The target is an L,D-TPase catalytic domain-containing protein from Verrucomicrobiota.

Target sequence: MSGPIDTVSFWDEGSASGEPFIRISLKEQKAKFYKGGTLVGISKISSGREGYNTPPGKYKILQKNADHISNIYGVWKTPDGTVVNDDVDLRKQPVPPPGLIYEGAPMPNFMRITTGGVGMHAGYIPGYPASHGCIRMPEKMSQVFFENVSIGTQVIVDP

Starting minibinder sequence: MMNMSYKEVAKVIVAMLEKKGIQFAEDAMEQSLEENSEEVEIMRAKGATGQDLLDYLSSVSGI

All structures here are predicted, and every binding outcome is computed from them rather than measured.

## Round 1: I63Y

The binder's last residue, I63, hydrogen-bonds through its backbone to target N71. With I63Y, predicted affinity is lower than for the starting design, so isoleucine stays. The tyrosine rests against target R112 and the bond to N71 disappears, suggesting that the ring draws the tail out of a better position.

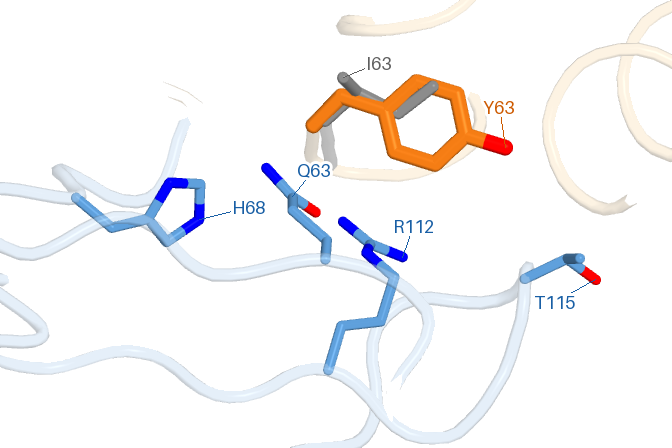
I63Y beside target H68 and R112, with the old side chain in gray, the new one in orange and target residues in blue. These views use one predicted model apiece and draw its polar contacts as dashes; the text follows the consensus of the predictions, so the two can differ.

## Round 2: I22T and S58L

Binder loop residue I22 lies against target Q63 and N65, while S58, in helix 3, makes a backbone hydrogen bond to target N71. Together, I22T and S58L score far below the starting design and are dropped. The binder can no longer be placed reliably. Less nonpolar surface at position 22, or more bulk at 58, could be responsible.

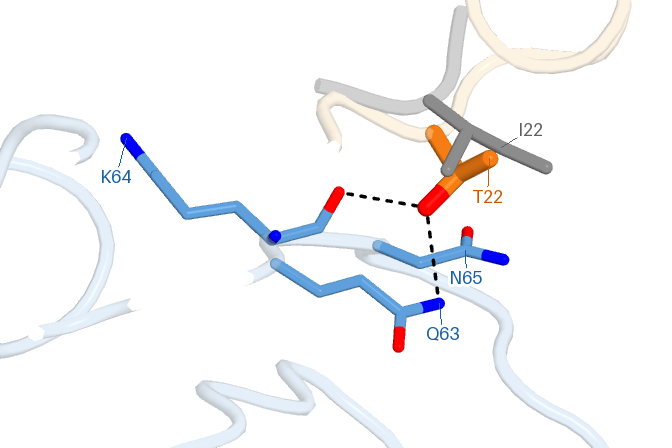
I22T with target Q63, K64 and N65.

## Round 3: F24S

F24S removes a ring in the binder's loop that leans on target Q63 and R112. The mutation is predicted to weaken binding greatly, and F24 remains. No dependable bound arrangement emerges. Small, polar serine probably cannot replace the broad surface that a ring offers to those long side chains.

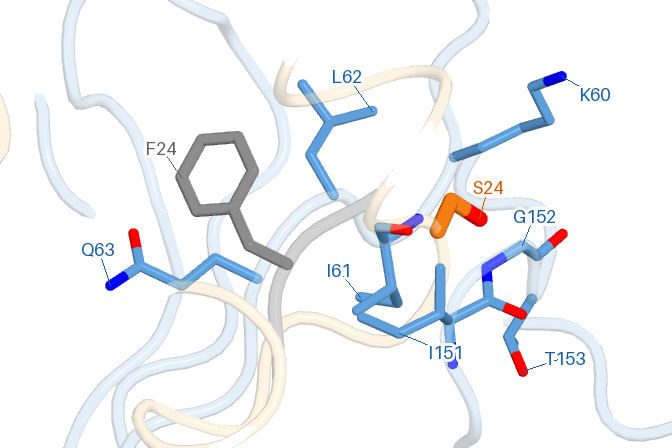
F24S, laid onto the earlier design's pose, near target L62, Q63 and I151.

## Round 4: Q31N

Q31, in the binder's helix 2, touches target T115. Q31N keeps the amide but shortens the side chain by one carbon. It scores below the starting design and is discarded. Asparagine makes no consistent contact with the target, so glutamine's reach appears to matter.

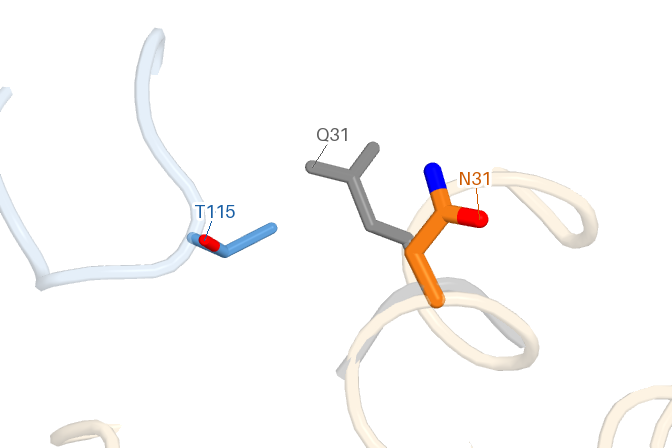
Q31N and target T115.

## Round 5: I63E

I63E puts an acidic side chain on the binder's last residue, whose backbone bonds to target N71. Predicted affinity is lower, and the starting design stands. The glutamate meets target Y73, M107, G117 and C134, and its backbone bonds to target H68. However, binder S61 and G62 lose their backbone bonds to target R112, and G62 also lets go of H68. The new contacts seem not to repay that loss.

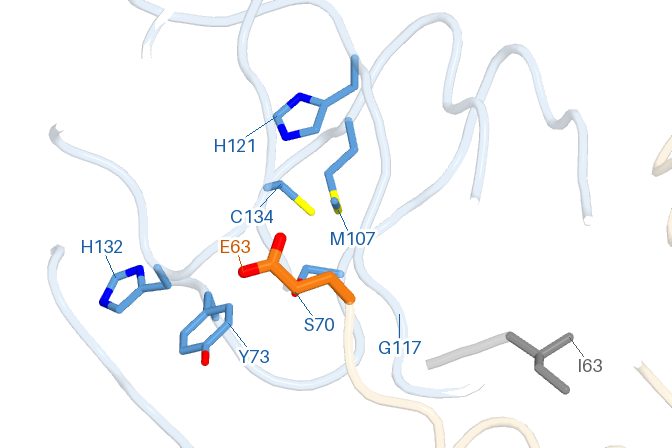
I63E near target Y73, M107, G117 and C134, with the old binder laid onto the new pose.

## Round 6: Q23E and S61T

Binder Q23 pairs backbone to backbone with target K64 and touches both K64 and I151. Binder S61, in helix 3, bonds through its backbone to target R112. Q23E with S61T is predicted to strengthen binding, making this the best design so far. Both positions retain their contacts. Glutamate may complement the positive charge of K64, or threonine's methyl group may improve the local fit, but neither mutation is tested alone.

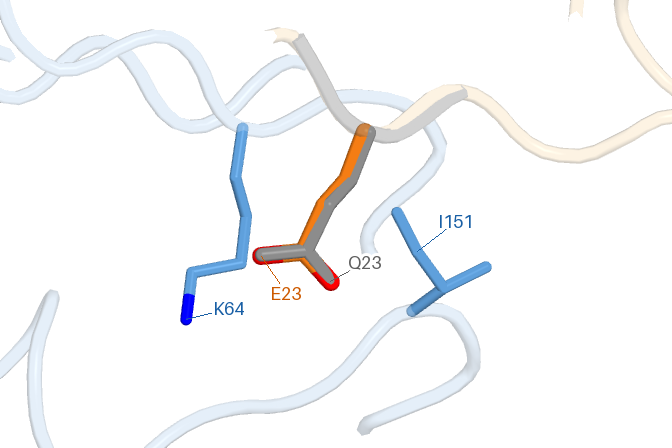
Q23E beside target K64 and I151.

## Round 7: F24Y

F24Y adds a hydroxyl to the binder ring that lies against target Q63 and R112. Predicted affinity is higher, and the mutation is carried forward. Tyrosine keeps those contacts, while binder I63 gains a backbone bond to target Q63. Unlike serine, tyrosine preserves the ring, and its polar tip plausibly suits these polar neighbors.

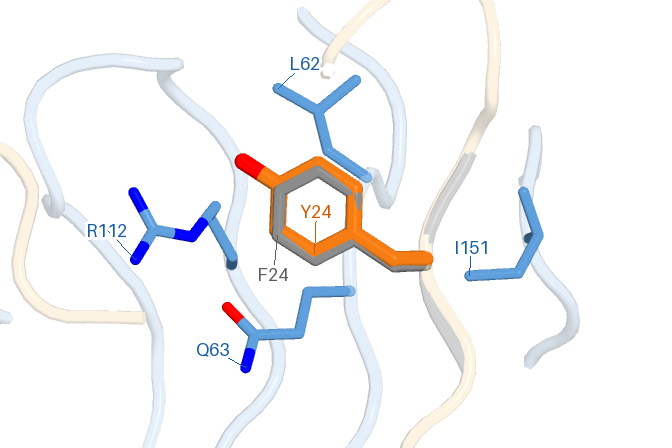
F24Y among target L62, Q63, R112 and I151.

## Round 8: E23S and A28Y

E23S shortens the binder residue beside target K64 and I151, and A28Y enlarges a helix 2 alanine that sits against target L62. The pair scores far below the best design so far and is rejected. The binder's placement becomes uncertain. Tyrosine may crowd L62, although losing the glutamate could also contribute.

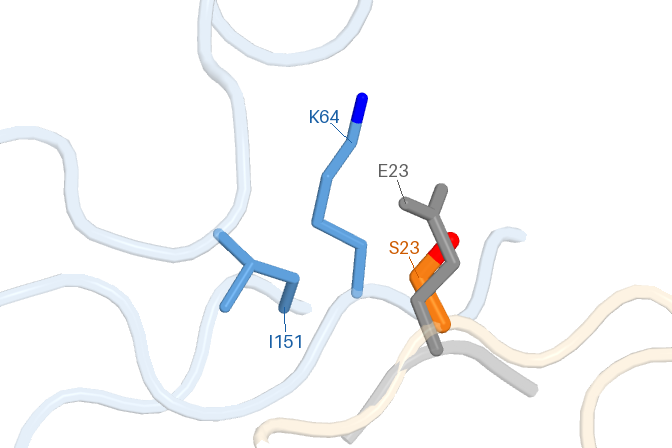
E23S with target K64 and I151.

## Round 9: S32I

Binder S32, in helix 2, only grazes target T115. With S32I, predicted affinity is much lower, so serine stays. Isoleucine does make fuller contact with T115, but binder Y24 parts from target R112, and binder I63 loses backbone bonds to target Q63 and H68. The branched side chain may gain its contact by nudging the rest of the binder out of place.

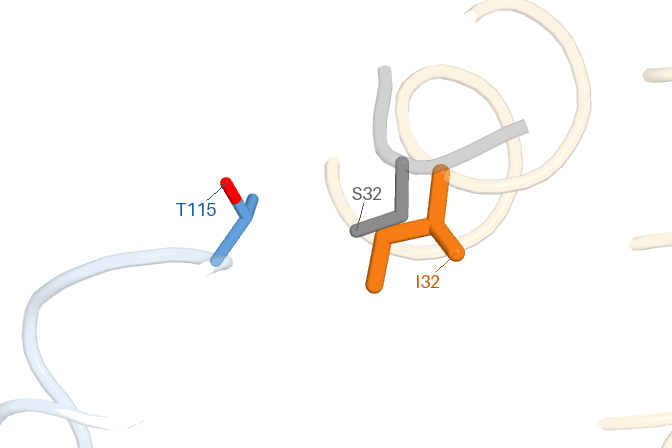
S32I next to target T115.

## Round 10: E23M and A25V

Binder E23 and A25 pair their backbones with target strand residues K64 and L62, respectively, and rest against them; E23 also touches target I151. Combining E23M and A25V is predicted to weaken binding sharply, and neither is kept. All those contacts persist, and valine even reaches I151, so the contacts do not explain the result. The missing negative charge and strain from valine's branching are both possibilities.

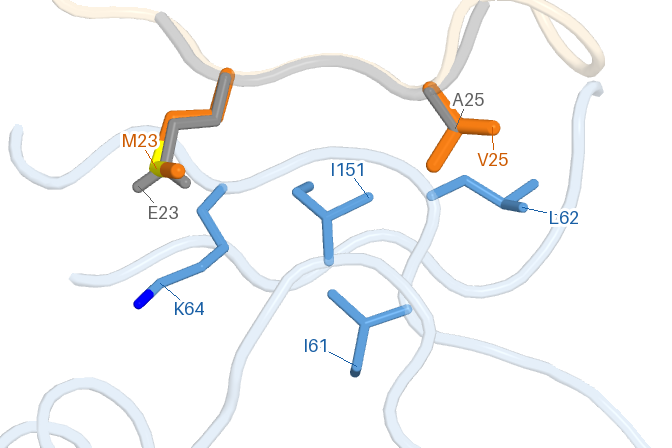
E23M and A25V alongside target L62, K64 and I151.

## Round 11: S32D and E35L

In the binder's helix 2, S32 brushes target T115 and E35 hydrogen-bonds to it. The variant carrying S32D and E35L scores far below the best design so far and is set aside. Both new residues merely skim T115, and leucine's side chain cannot form the hydrogen bond. Binder Y24 and I63 also lose the same contacts as in round 9. Either mutation might disturb how the helix sits.

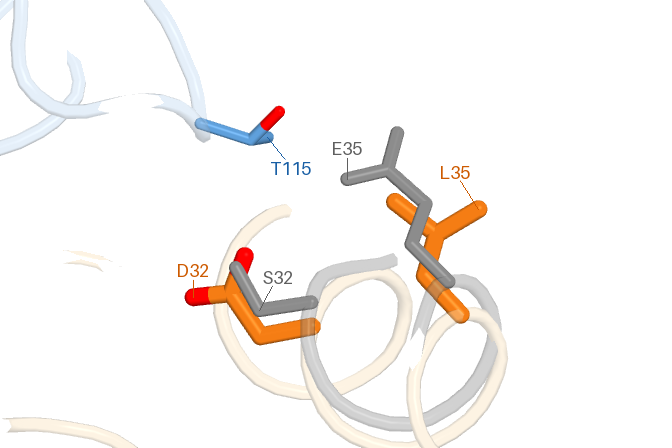
S32D and E35L near target T115.

## Round 12: T61W

Binder T61 touches target T115 and makes a backbone bond to target R112. Predicted affinity is far lower with T61W, so threonine is retained. Tryptophan lies against R112 without that bond. Binder Q31 and E35 both lose T115, and binder G62 loses its bond to target H68. A site that accepts serine and threonine is probably too tight for an indole ring.

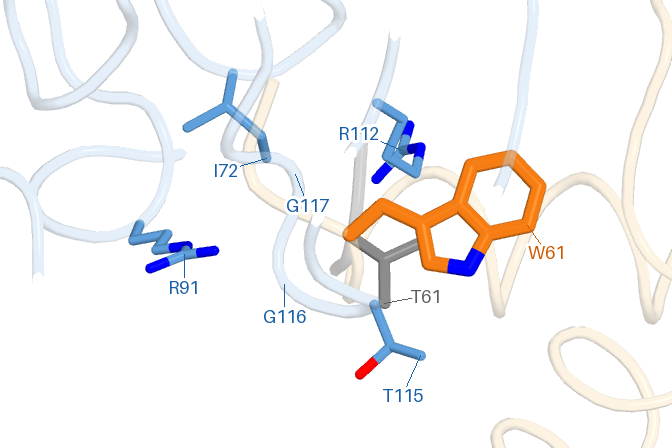
T61W among target I72, R91, R112 and T115.

## Round 13: S58Y

S58Y places a ring on the binder's helix 3, where the serine's backbone bonds to target N71. It scores below the best design so far and is not adopted. Tyrosine keeps that bond, rests on N71 and hydrogen-bonds to the backbone of target I69; binder S59 also gains a backbone bond to N71. Yet binder I63 loses its bonds to target Q63 and H68, perhaps a sign that accommodating the ring displaces the tail.

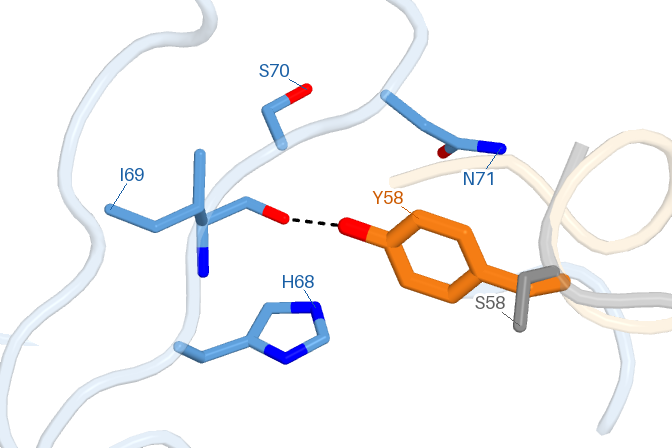
S58Y beside target H68, I69, S70 and N71.

## Round 14: E35R

E35R reverses the charge of the binder residue that hydrogen-bonds to target T115. It is predicted to weaken binding greatly, and glutamate stays. Arginine still bonds to T115, but binder Q31 loses contact there, and binder I63 releases target Q63 and H68. A hydrogen bond alone is apparently insufficient; glutamate's length or charge may matter too.

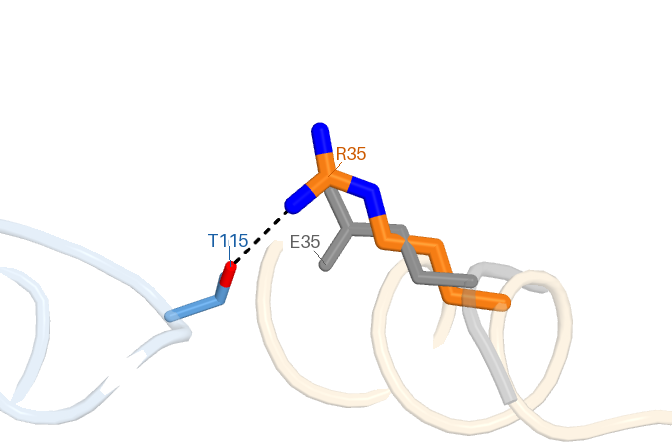
E35R and target T115.

## Round 15: E23K and A28K

E23K and A28K introduce lysines where binder E23 meets target K64 and I151 and binder A28 meets target L62. Predicted affinity is much lower, and both are discarded. The complex has no trustworthy predicted arrangement. Repulsion from K64 and crowding of nonpolar L62 are plausible causes, consistent with round 8, but their effects cannot be separated.

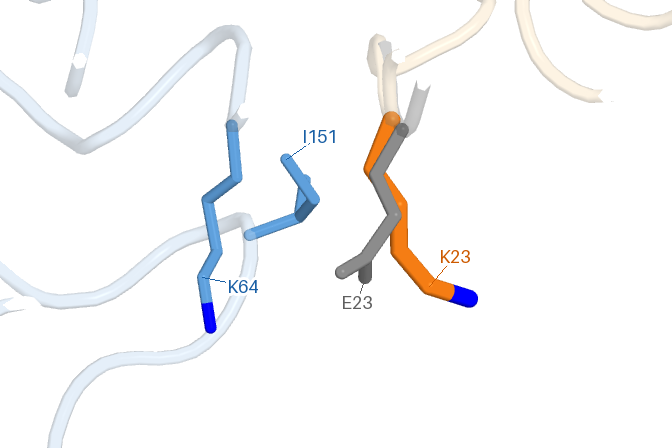
E23K, laid onto the earlier design's pose, with target K64 and I151.

## Round 16: G62N

G62, in the binder's tail, bonds through its backbone to target H68 and R112. G62N gives it a short amide side chain. The variant scores far above the best design so far and takes its place.

Asparagine preserves the backbone bonds, adds hydrogen bonds to target H68, S70 and the backbone of N71, and nestles against target S70 and I72. Nearby, binder I63 trades its bonds to target Q63 and H68 for a bond to N71, while binder S58 releases N71. An amide can both donate and accept hydrogen bonds, which likely explains its fit against this polar target loop.

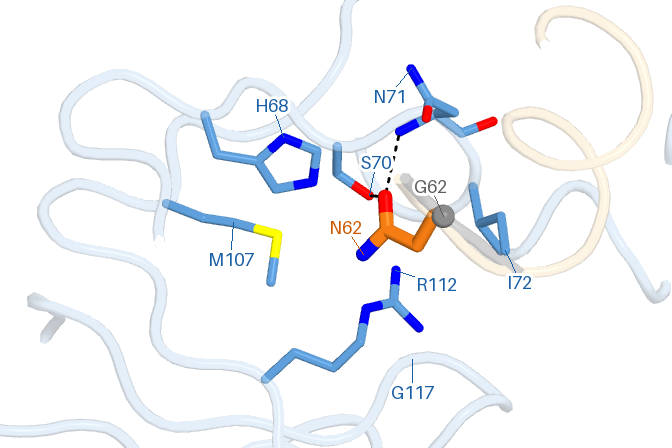
G62N among target H68, S70, N71, I72 and R112.

## Round 17: T61H and N62L

T61H alters the binder residue whose backbone bonds to target R112, and N62L removes the amide that engages target H68, S70 and N71. Together they are predicted to weaken binding substantially, so neither is carried forward. Histidine keeps the R112 bond, touches target I72 and bonds to the N71 backbone. Leucine gives up all of asparagine's contacts and lies against target T115.

Binder E23 gains a salt bridge to target K64 and binder S58 regains N71, but binder Y24 loses R112, and binder Q31 and E35 lose T115. Losing the amide's network is a likely cause, though histidine's bulk may share the blame.

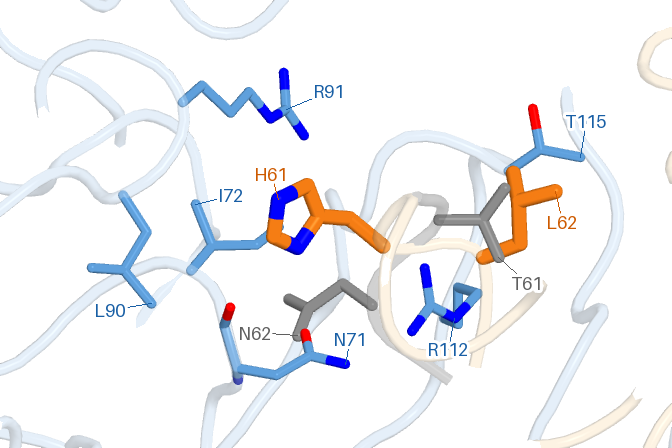
T61H and N62L near target N71, I72, R112 and T115, with the old binder laid onto the new pose.

## The final design and what the predictions favor

The best design overall comes from round 16 and carries Q23E, F24Y, S61T and G62N. It scores far above the starting design, and its interface is predicted with confidence.

Final sequence: MMNMSYKEVAKVIVAMLEKKGIEYAEDAMEQSLEENSEEVEIMRAKGATGQDLLDYLSSVTNI

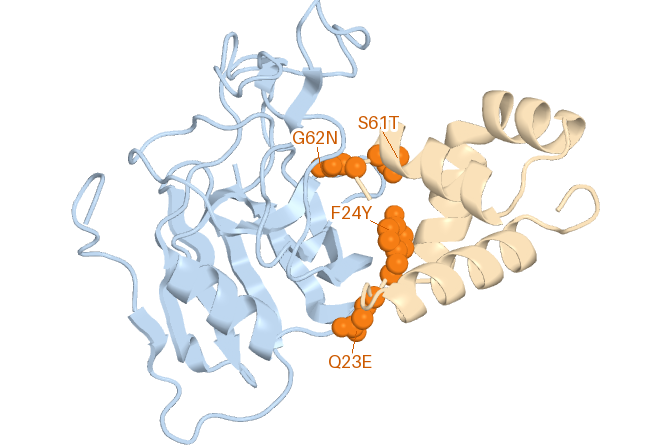
The final complex, with the target in pale blue, the binder in pale orange and side chains that differ from the start as orange spheres.

Along the target strand from L62 to N65, the predictions favor a binder loop that pairs its backbone through positions 23 and 25. Binder position 24 does best with an aromatic ring against target Q63 and R112, with tyrosine ahead of phenylalanine. Isoleucine at binder position 22, glutamate at 23 and small alanines at 25 and 28 also appear preferable, though that evidence comes only from paired mutations.

Around target T115, they favor the reach of binder Q31, a small serine at 32 and glutamate at 35. At the binder's end, they favor a small residue such as threonine at 61, with its backbone bonded to target R112, and isoleucine over tyrosine or glutamate at 63. The clearest predicted gain comes from asparagine at 62, whose amide engages the target loop from H68 to I72.

The predictions argue against added bulk at binder positions 32, 58 and 61, arginine at 35, and probably large residues at 28 or a positive charge facing target K64. Several mutations gain local contacts while breaking others, so a new contact is best judged by what happens across the whole interface.